# Fitting a nanobody to the strands of a DUF4926 protein

How does a binder grip a surface where greasy side chains lie right beside a charged one? Covering the hydrophobic groups is favorable, but stripping water from a carboxylate is costly unless something takes the water's place. That was the problem posed by a site, made mostly of strands, on a DUF4926 domain-containing protein from Acidithiobacillus.

The target sequence: MKVLDVVALVREDTQNGLHRGQVGTIVETIAPGQYLVEFANLNGEAYAFLALSEHDLLRLHHQPALKVA

The starting nanobody: QVQLVESGGGLVQAGGSLRLSCAASGFTDEILIKWWYRQAPGKEREWVAAIDVPNGQTWYADSVKGRFTISRDNAKNTVYLQMNSLKPEDTAVYYCNVRALTSRGRLLKYWGQGTQVTVSA

In silico complex, binder last:
Amino acid sequence: MKVLDVVALVREDTQNGLHRGQVGTIVETIAPGQYLVEFANLNGEAYAFLALSEHDLLRLHHQPALKVA
Amino acid sequence: QVQLVESGGGLVQAGGSLRLSCAASGFTDEILIKWWYRQAPGKEREWVAAIDVPNGQTWYADSVKGRFTISRDNAKNTVYLQMNSLKPEDTAVYYCNVRALTSRGRLLKYWGQGTQVTVSA
């Protein structure tokens, strides 16, 4: 995982009001396997920045897996 | 306008202790993460420790676990690195680095000037 990767939370985070499947963007590498993740609303406004382990994150692929010629 | 000032470095014998400070001044922005890095002569800069300032969670490089402790004093806007059981291989210039969030939602990164730590055998 690297900065600008789009990720999903794979666990509930009730302390911060986030759900399994909540989508965010990695904005910083804190330590090996530890990332600062930005969560933004539909207007692009950040509502949370959380330090999360790579084990709590799934990297998402939002481009087509194969381009059709 | 914004300054990070490291202090507390010096010469110490192996087995000794030092406490480094990273004081932030001129910040109106929220500091999210503070790091300590170090760089020995002829080596690449090495990550040492990090702290999530709002929540207090900490992380350490394997080479310093159990010997170094990062902590914070939010009233002074200062982060400390307590270094115990120092070894000659801990000799380096120690830098603090911060990730801050502006009121406009922009992330900024700042580095300090560094403080020398020398551990004699």

All the structures and outcomes here were predicted by computer, and none was checked at the bench. Residues are numbered sequentially along each chain, without an antibody numbering scheme. A script chose the mutations and made each mutant from the best design so far, which I will call the template.

## CDR1 and the surface around Ile30

We begin with W35F, in the nanobody's CDR1, which was a poorer predicted binder than the template. Trp35 had rested against the target's Glu28 and Ile30 and formed a hydrogen bond to the Ile30 backbone. The mutant could not be placed with confidence, so the explanation is an inference: phenylalanine is aromatic, but it lacks the indole NH that donates such a bond.

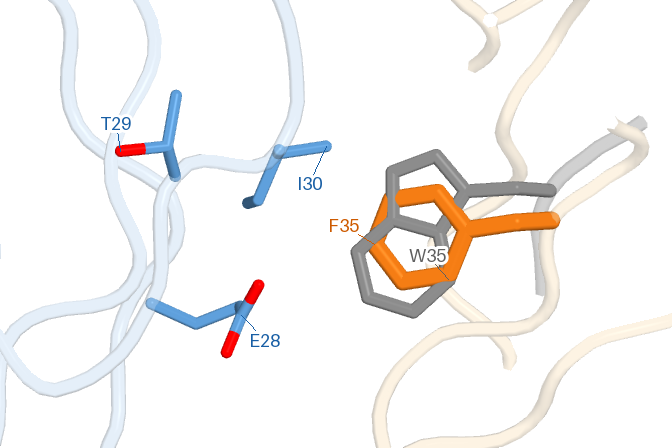
W35F beside target Glu28, Thr29 and Ile30, with the old side chain in gray, the new one in orange and the target's residues in blue. Dashes in these pictures mark polar contacts in a single prediction; only those that persist from model to model count as bonds in the text.

L32V, in the same loop, underperformed in silico. Leu32 had leaned on the target's Phe49, whereas valine only grazed target Leu36. The shorter side chain presumably could not reach the ring.

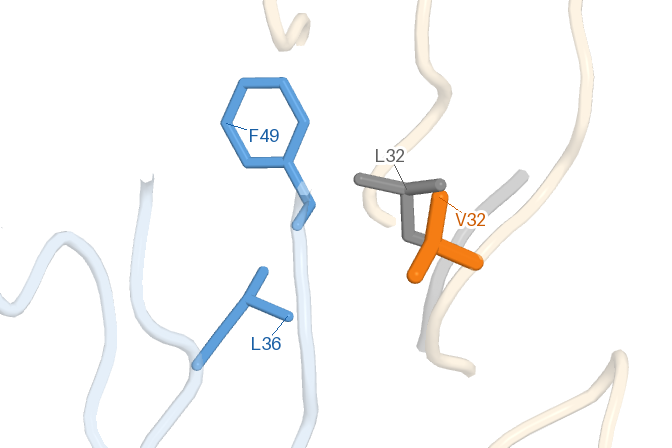
L32V with target Leu36 and Phe49.

Next door, I33T was a far poorer predicted binder. Ile33 had lain against the target's Ile30, and with threonine no reliable binding arrangement emerged. Threonine keeps the branched shape but brings a hydroxyl, which probably suited this nonpolar contact badly.

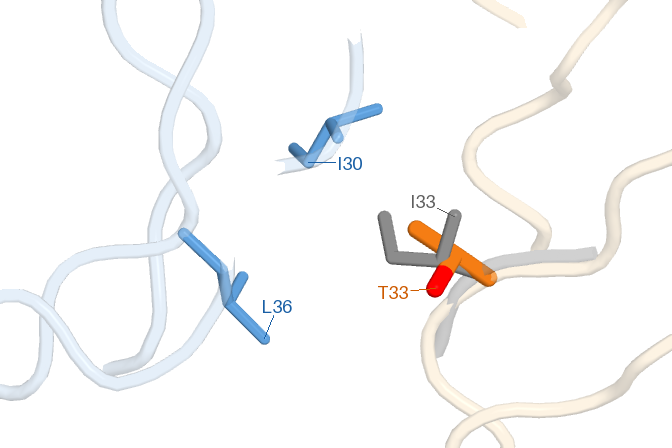
I33T laid onto the template's pose, with target Ile30 and Leu36.

W35L underperformed the template by a wide margin in silico, and its position on the target was uncertain. Leucine is hydrophobic, but it offers neither the broad ring that had covered target Glu28 and Ile30 nor a side-chain donor for the backbone. Greasiness alone seemed insufficient here.

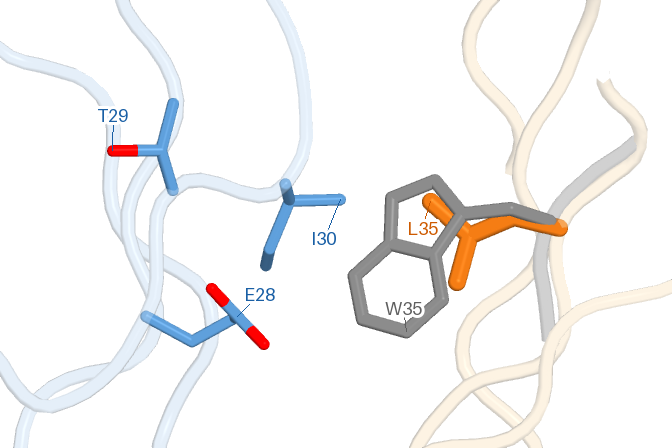
W35L laid onto the template's pose, with target Glu28, Thr29 and Ile30.

I33V performed about the same as the template in silico and was not kept. Valine held on to target Ile30 and also met Leu36, while the nanobody's Leu32 picked up target Leu36 and its Asp52 settled against target Ala51. Valine and threonine are nearly the same shape, so this pointed to polarity as the trouble with threonine.

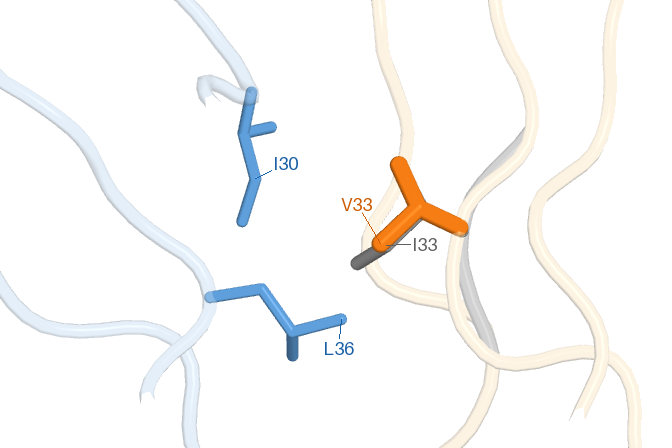
I33V with target Ile30 and Leu36.

## Position 52, the charged residues and their neighbors

The double mutant W35I/D52W was a poorer predicted binder. It removed the tryptophan that had bonded to the target's Ile30 backbone and put one in CDR2, where Asp52 had only brushed target Ala51. No trustworthy pose resulted. Given the earlier mutants, losing Trp35 could have been enough, so we learned little about tryptophan at 52.

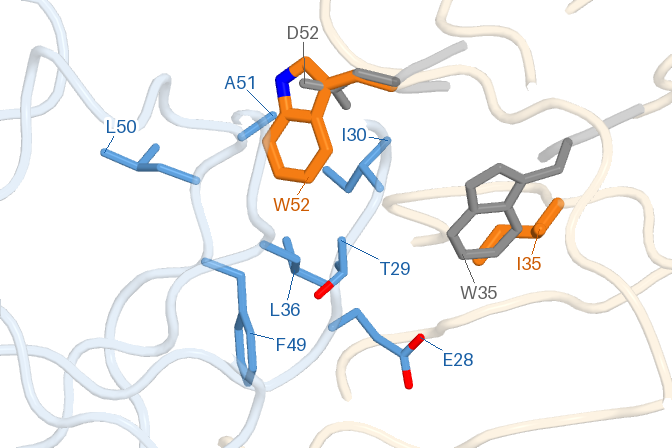
W35I/D52W with target residues including Glu28, Ile30, Leu36 and Ala51.

D52I, on its own, came out roughly level with the template in silico. Isoleucine reached the target's Ile30 and Ala51, and the nanobody's Ala50 also met Ile30. However, nanobody Leu32 left target Phe49, and nanobody Trp59 lost its hydrogen bond to Gln34 and its contact with Ala51. The gains and losses apparently cancelled, and the starting design remained the template.

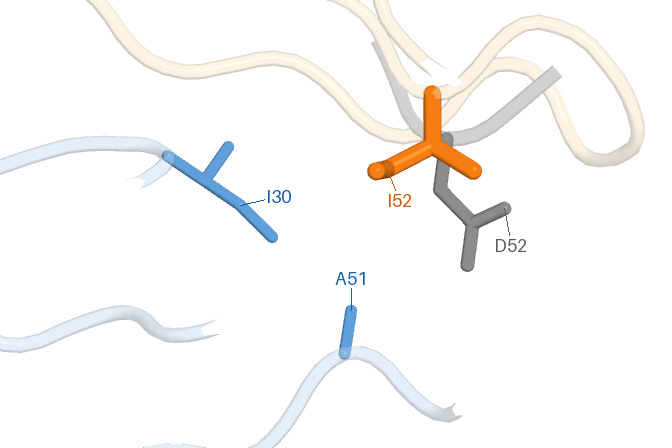
D52I with target Ile30 and Ala51.

E30I/K109D underperformed in silico. Position 30, in CDR1, had no lasting contact with the target before or after. Lys109 in CDR3, though, had formed a salt bridge with target Glu28, and aspartate put a negative charge beside that carboxylate. Trading attraction for repulsion was the likely cause, although the mutations were not tried separately.

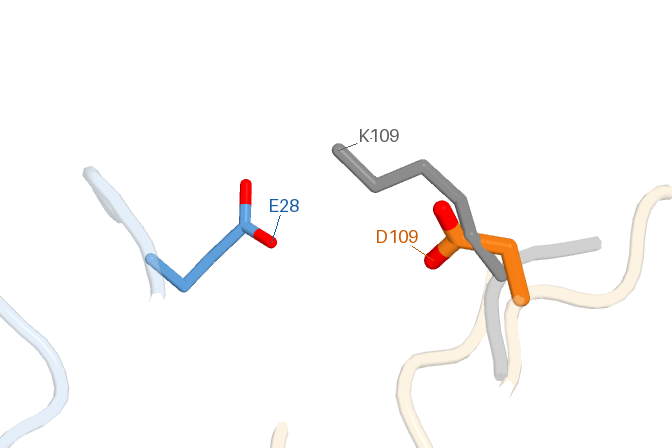
K109D with target Glu28.

K34E/L108V outperformed the template in silico and took its place. Neither position 34 in CDR1 nor position 108 in CDR3 touched the target consistently, in either form. The only contact gained was between nanobody Asp52 and target Ala51. The contacts did not really explain this result, and neither mutation could be credited alone, but both were carried forward.

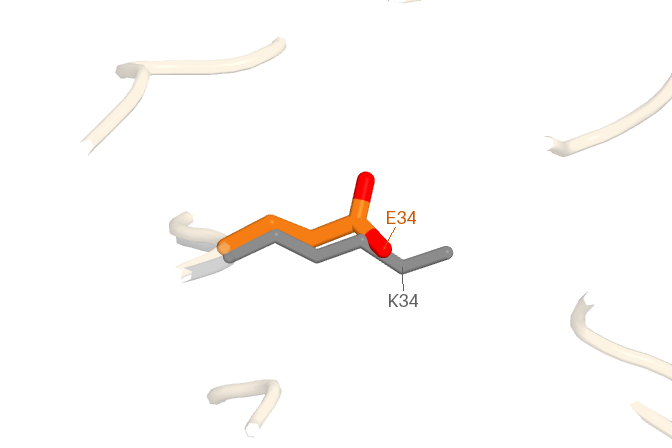
K34E, with no target residue close enough to be drawn.

On that background, D52F was a better predicted binder and became the new template. Where aspartate had touched just the target's Ala51, phenylalanine spread across Leu36, Leu50 and Ala51, and nanobody Ile33 gained a contact with target Glu28. A flat ring plausibly covered this nonpolar patch in a way isoleucine had not, though isoleucine had been tried on the earlier template.

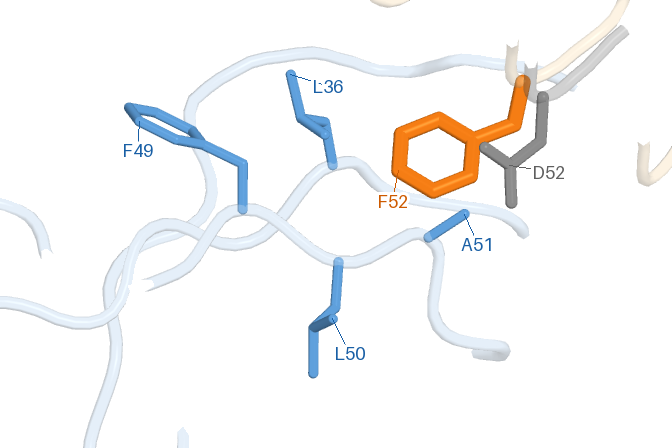
D52F with target Leu36, Phe49, Leu50 and Ala51.

## CDR3 and the loops around Glu28 and Phe49

I33Y/L101N was a far poorer predicted binder than the template, which now carried K34E/D52F/L108V. Ile33 had been nestled among target Glu28, Ile30 and Leu36, and Leu101 in CDR3 had lain against target Phe49. The mutant's placement was unreliable. Tyrosine may have been too bulky, asparagine too polar, or both.

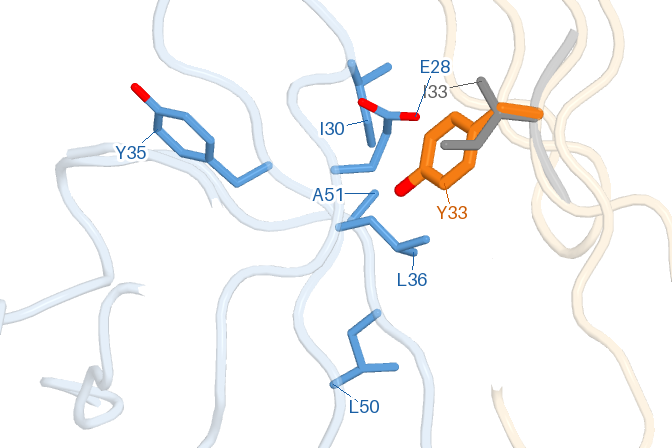
I33Y laid onto the template's pose, with target residues including Glu28, Ile30 and Leu36.

L107I, a swap of isomers in CDR3, underperformed in silico. Leucine had spanned the target's Val27 and Phe49, and isoleucine kept only Phe49. Moving the branch closer to the backbone seemed to cost the side chain its reach to Val27.

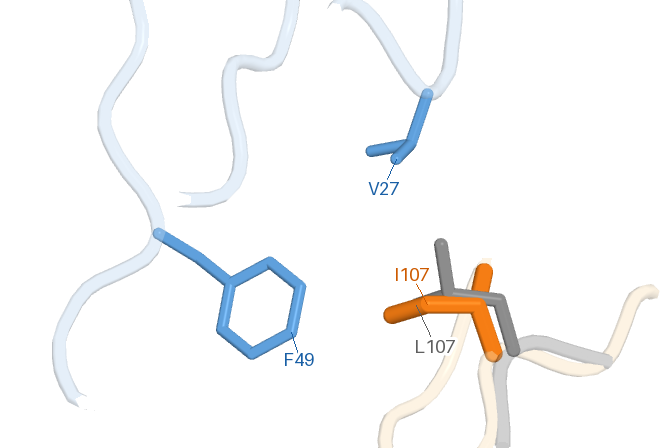
L107I with target Val27 and Phe49.

A50F/R99M underperformed heavily in silico. In CDR2, Ala50 had scarcely reached target Ile30, while phenylalanine contacted Ile30, Ala31 and Gln34. In CDR3, methionine still touched target Glu28 but could not replace the salt bridge made by Arg99. Nanobody Leu107 gained target Leu36, yet Ile33 and Trp35 came away from target Glu28, and Trp59 from target Ile30. Either the missing charge or crowding by the new ring could have been responsible.

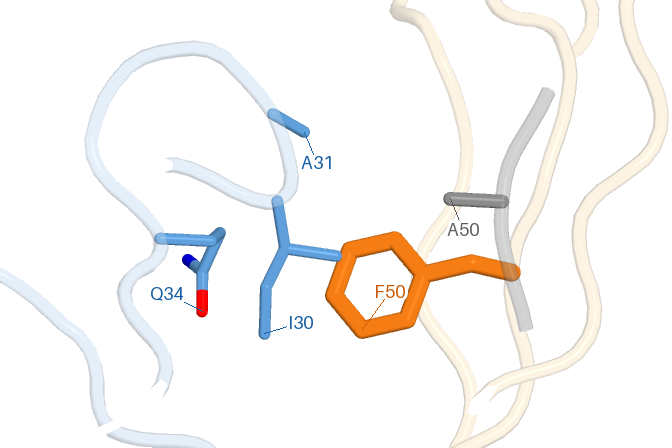
A50F with target Ile30, Ala31 and Gln34.

W35M/L107V was a much poorer predicted binder. Methionine kept target Ile30 but gave up Glu28 and the backbone hydrogen bond, while valine kept target Phe49 and exchanged Val27 for Glu28. Elsewhere in the nanobody, framework Trp47 now bonded to the Ile30 backbone and Arg99 pressed against Glu28, but Ile33 lost its contact with Glu28 and Lys109 lost its salt bridge. Both mutated positions had been sensitive before, so both may have contributed.

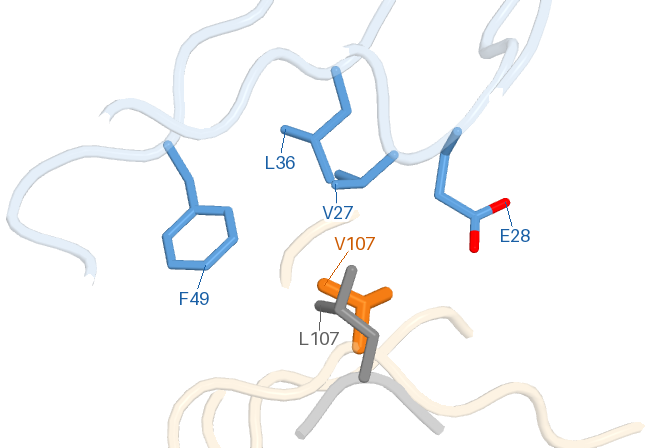
L107V with target Val27, Glu28, Leu36 and Phe49.

R99K/L107I underperformed the template in silico. Lysine at 99 lay against target Glu28 and preserved the salt bridge there, but nanobody Lys109 lost its own, and isoleucine again missed target Val27. Because L107I had already underperformed alone, the effect of the lysine remained unclear.

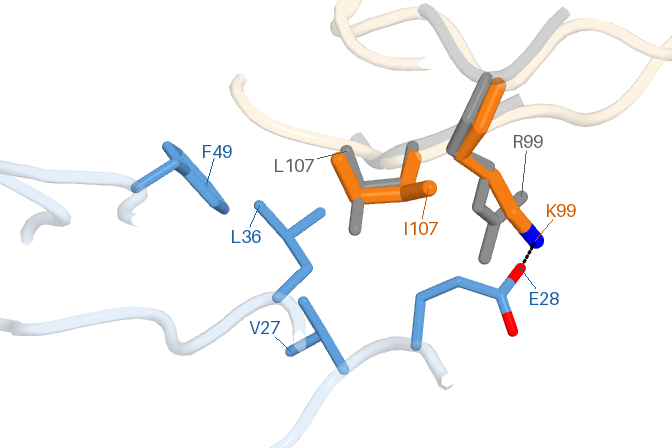
R99K/L107I with target Val27, Glu28, Leu36 and Phe49.

I33V, now made on the template containing Phe52, was about an equal predicted binder and was not adopted. Isoleucine had touched target Glu28, Ile30 and Leu36, and valine retained only Ile30. That suggested the nonpolar contact with Ile30 was what mattered most at this position.

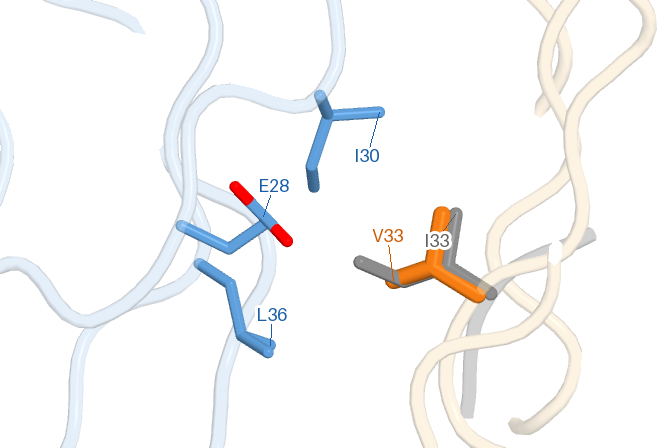
I33V with target Glu28, Ile30 and Leu36.

## The interface as a whole

The best design overall was K34E/D52F/L108V. It was a far better predicted binder than the starting nanobody, and its interface was modelled with moderate confidence.

Its sequence: QVQLVESGGGLVQAGGSLRLSCAASGFTDEILIEWWYRQAPGKEREWVAAIFVPNGQTWYADSVKGRFTISRDNAKNTVYLQMNSLKPEDTAVYYCNVRALTSRGRLVKYWGQGTQVTVSA

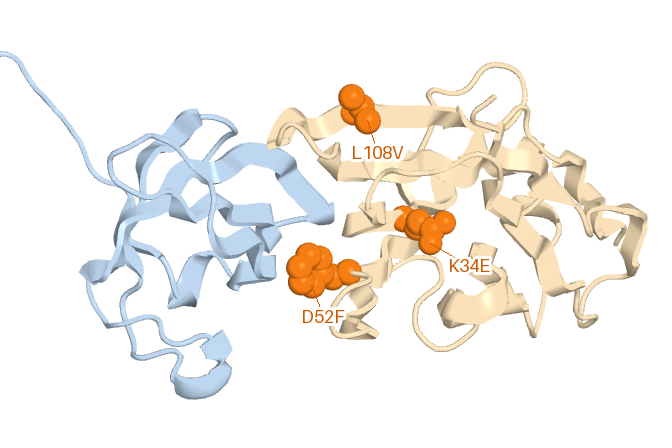
The final complex, with the target in pale blue, the nanobody in pale orange and the side chains of K34E/D52F/L108V as orange spheres.

So what did this target want from a binder? Around its Ile30, the predictions favored tryptophan at nanobody position 35, supplying both a broad ring and a hydrogen bond to the backbone, and a compact nonpolar residue, isoleucine or valine, at 33. They favored phenylalanine at 52, over target Leu36, Leu50 and Ala51. Leucines at 32, 101 and 107 gathered around target Phe49, with Leu107 extending to Val27. The nanobody's Trp47 and Trp59 covered the region around target Ala31, although neither was varied.

For the carboxylate of target Glu28, the predictions favored positive partners, Arg99 and Lys109, with the caveat that these were changed only in double mutants. The nanobody's Glu34 and Val108 were favored as a pair, for reasons the contacts left open. The changes to avoid, on this computed evidence, were replacing Trp35, putting a polar group at 33, swapping leucine for a beta-branched residue at 32 or 107, and probably removing or reversing the positive charge facing Glu28.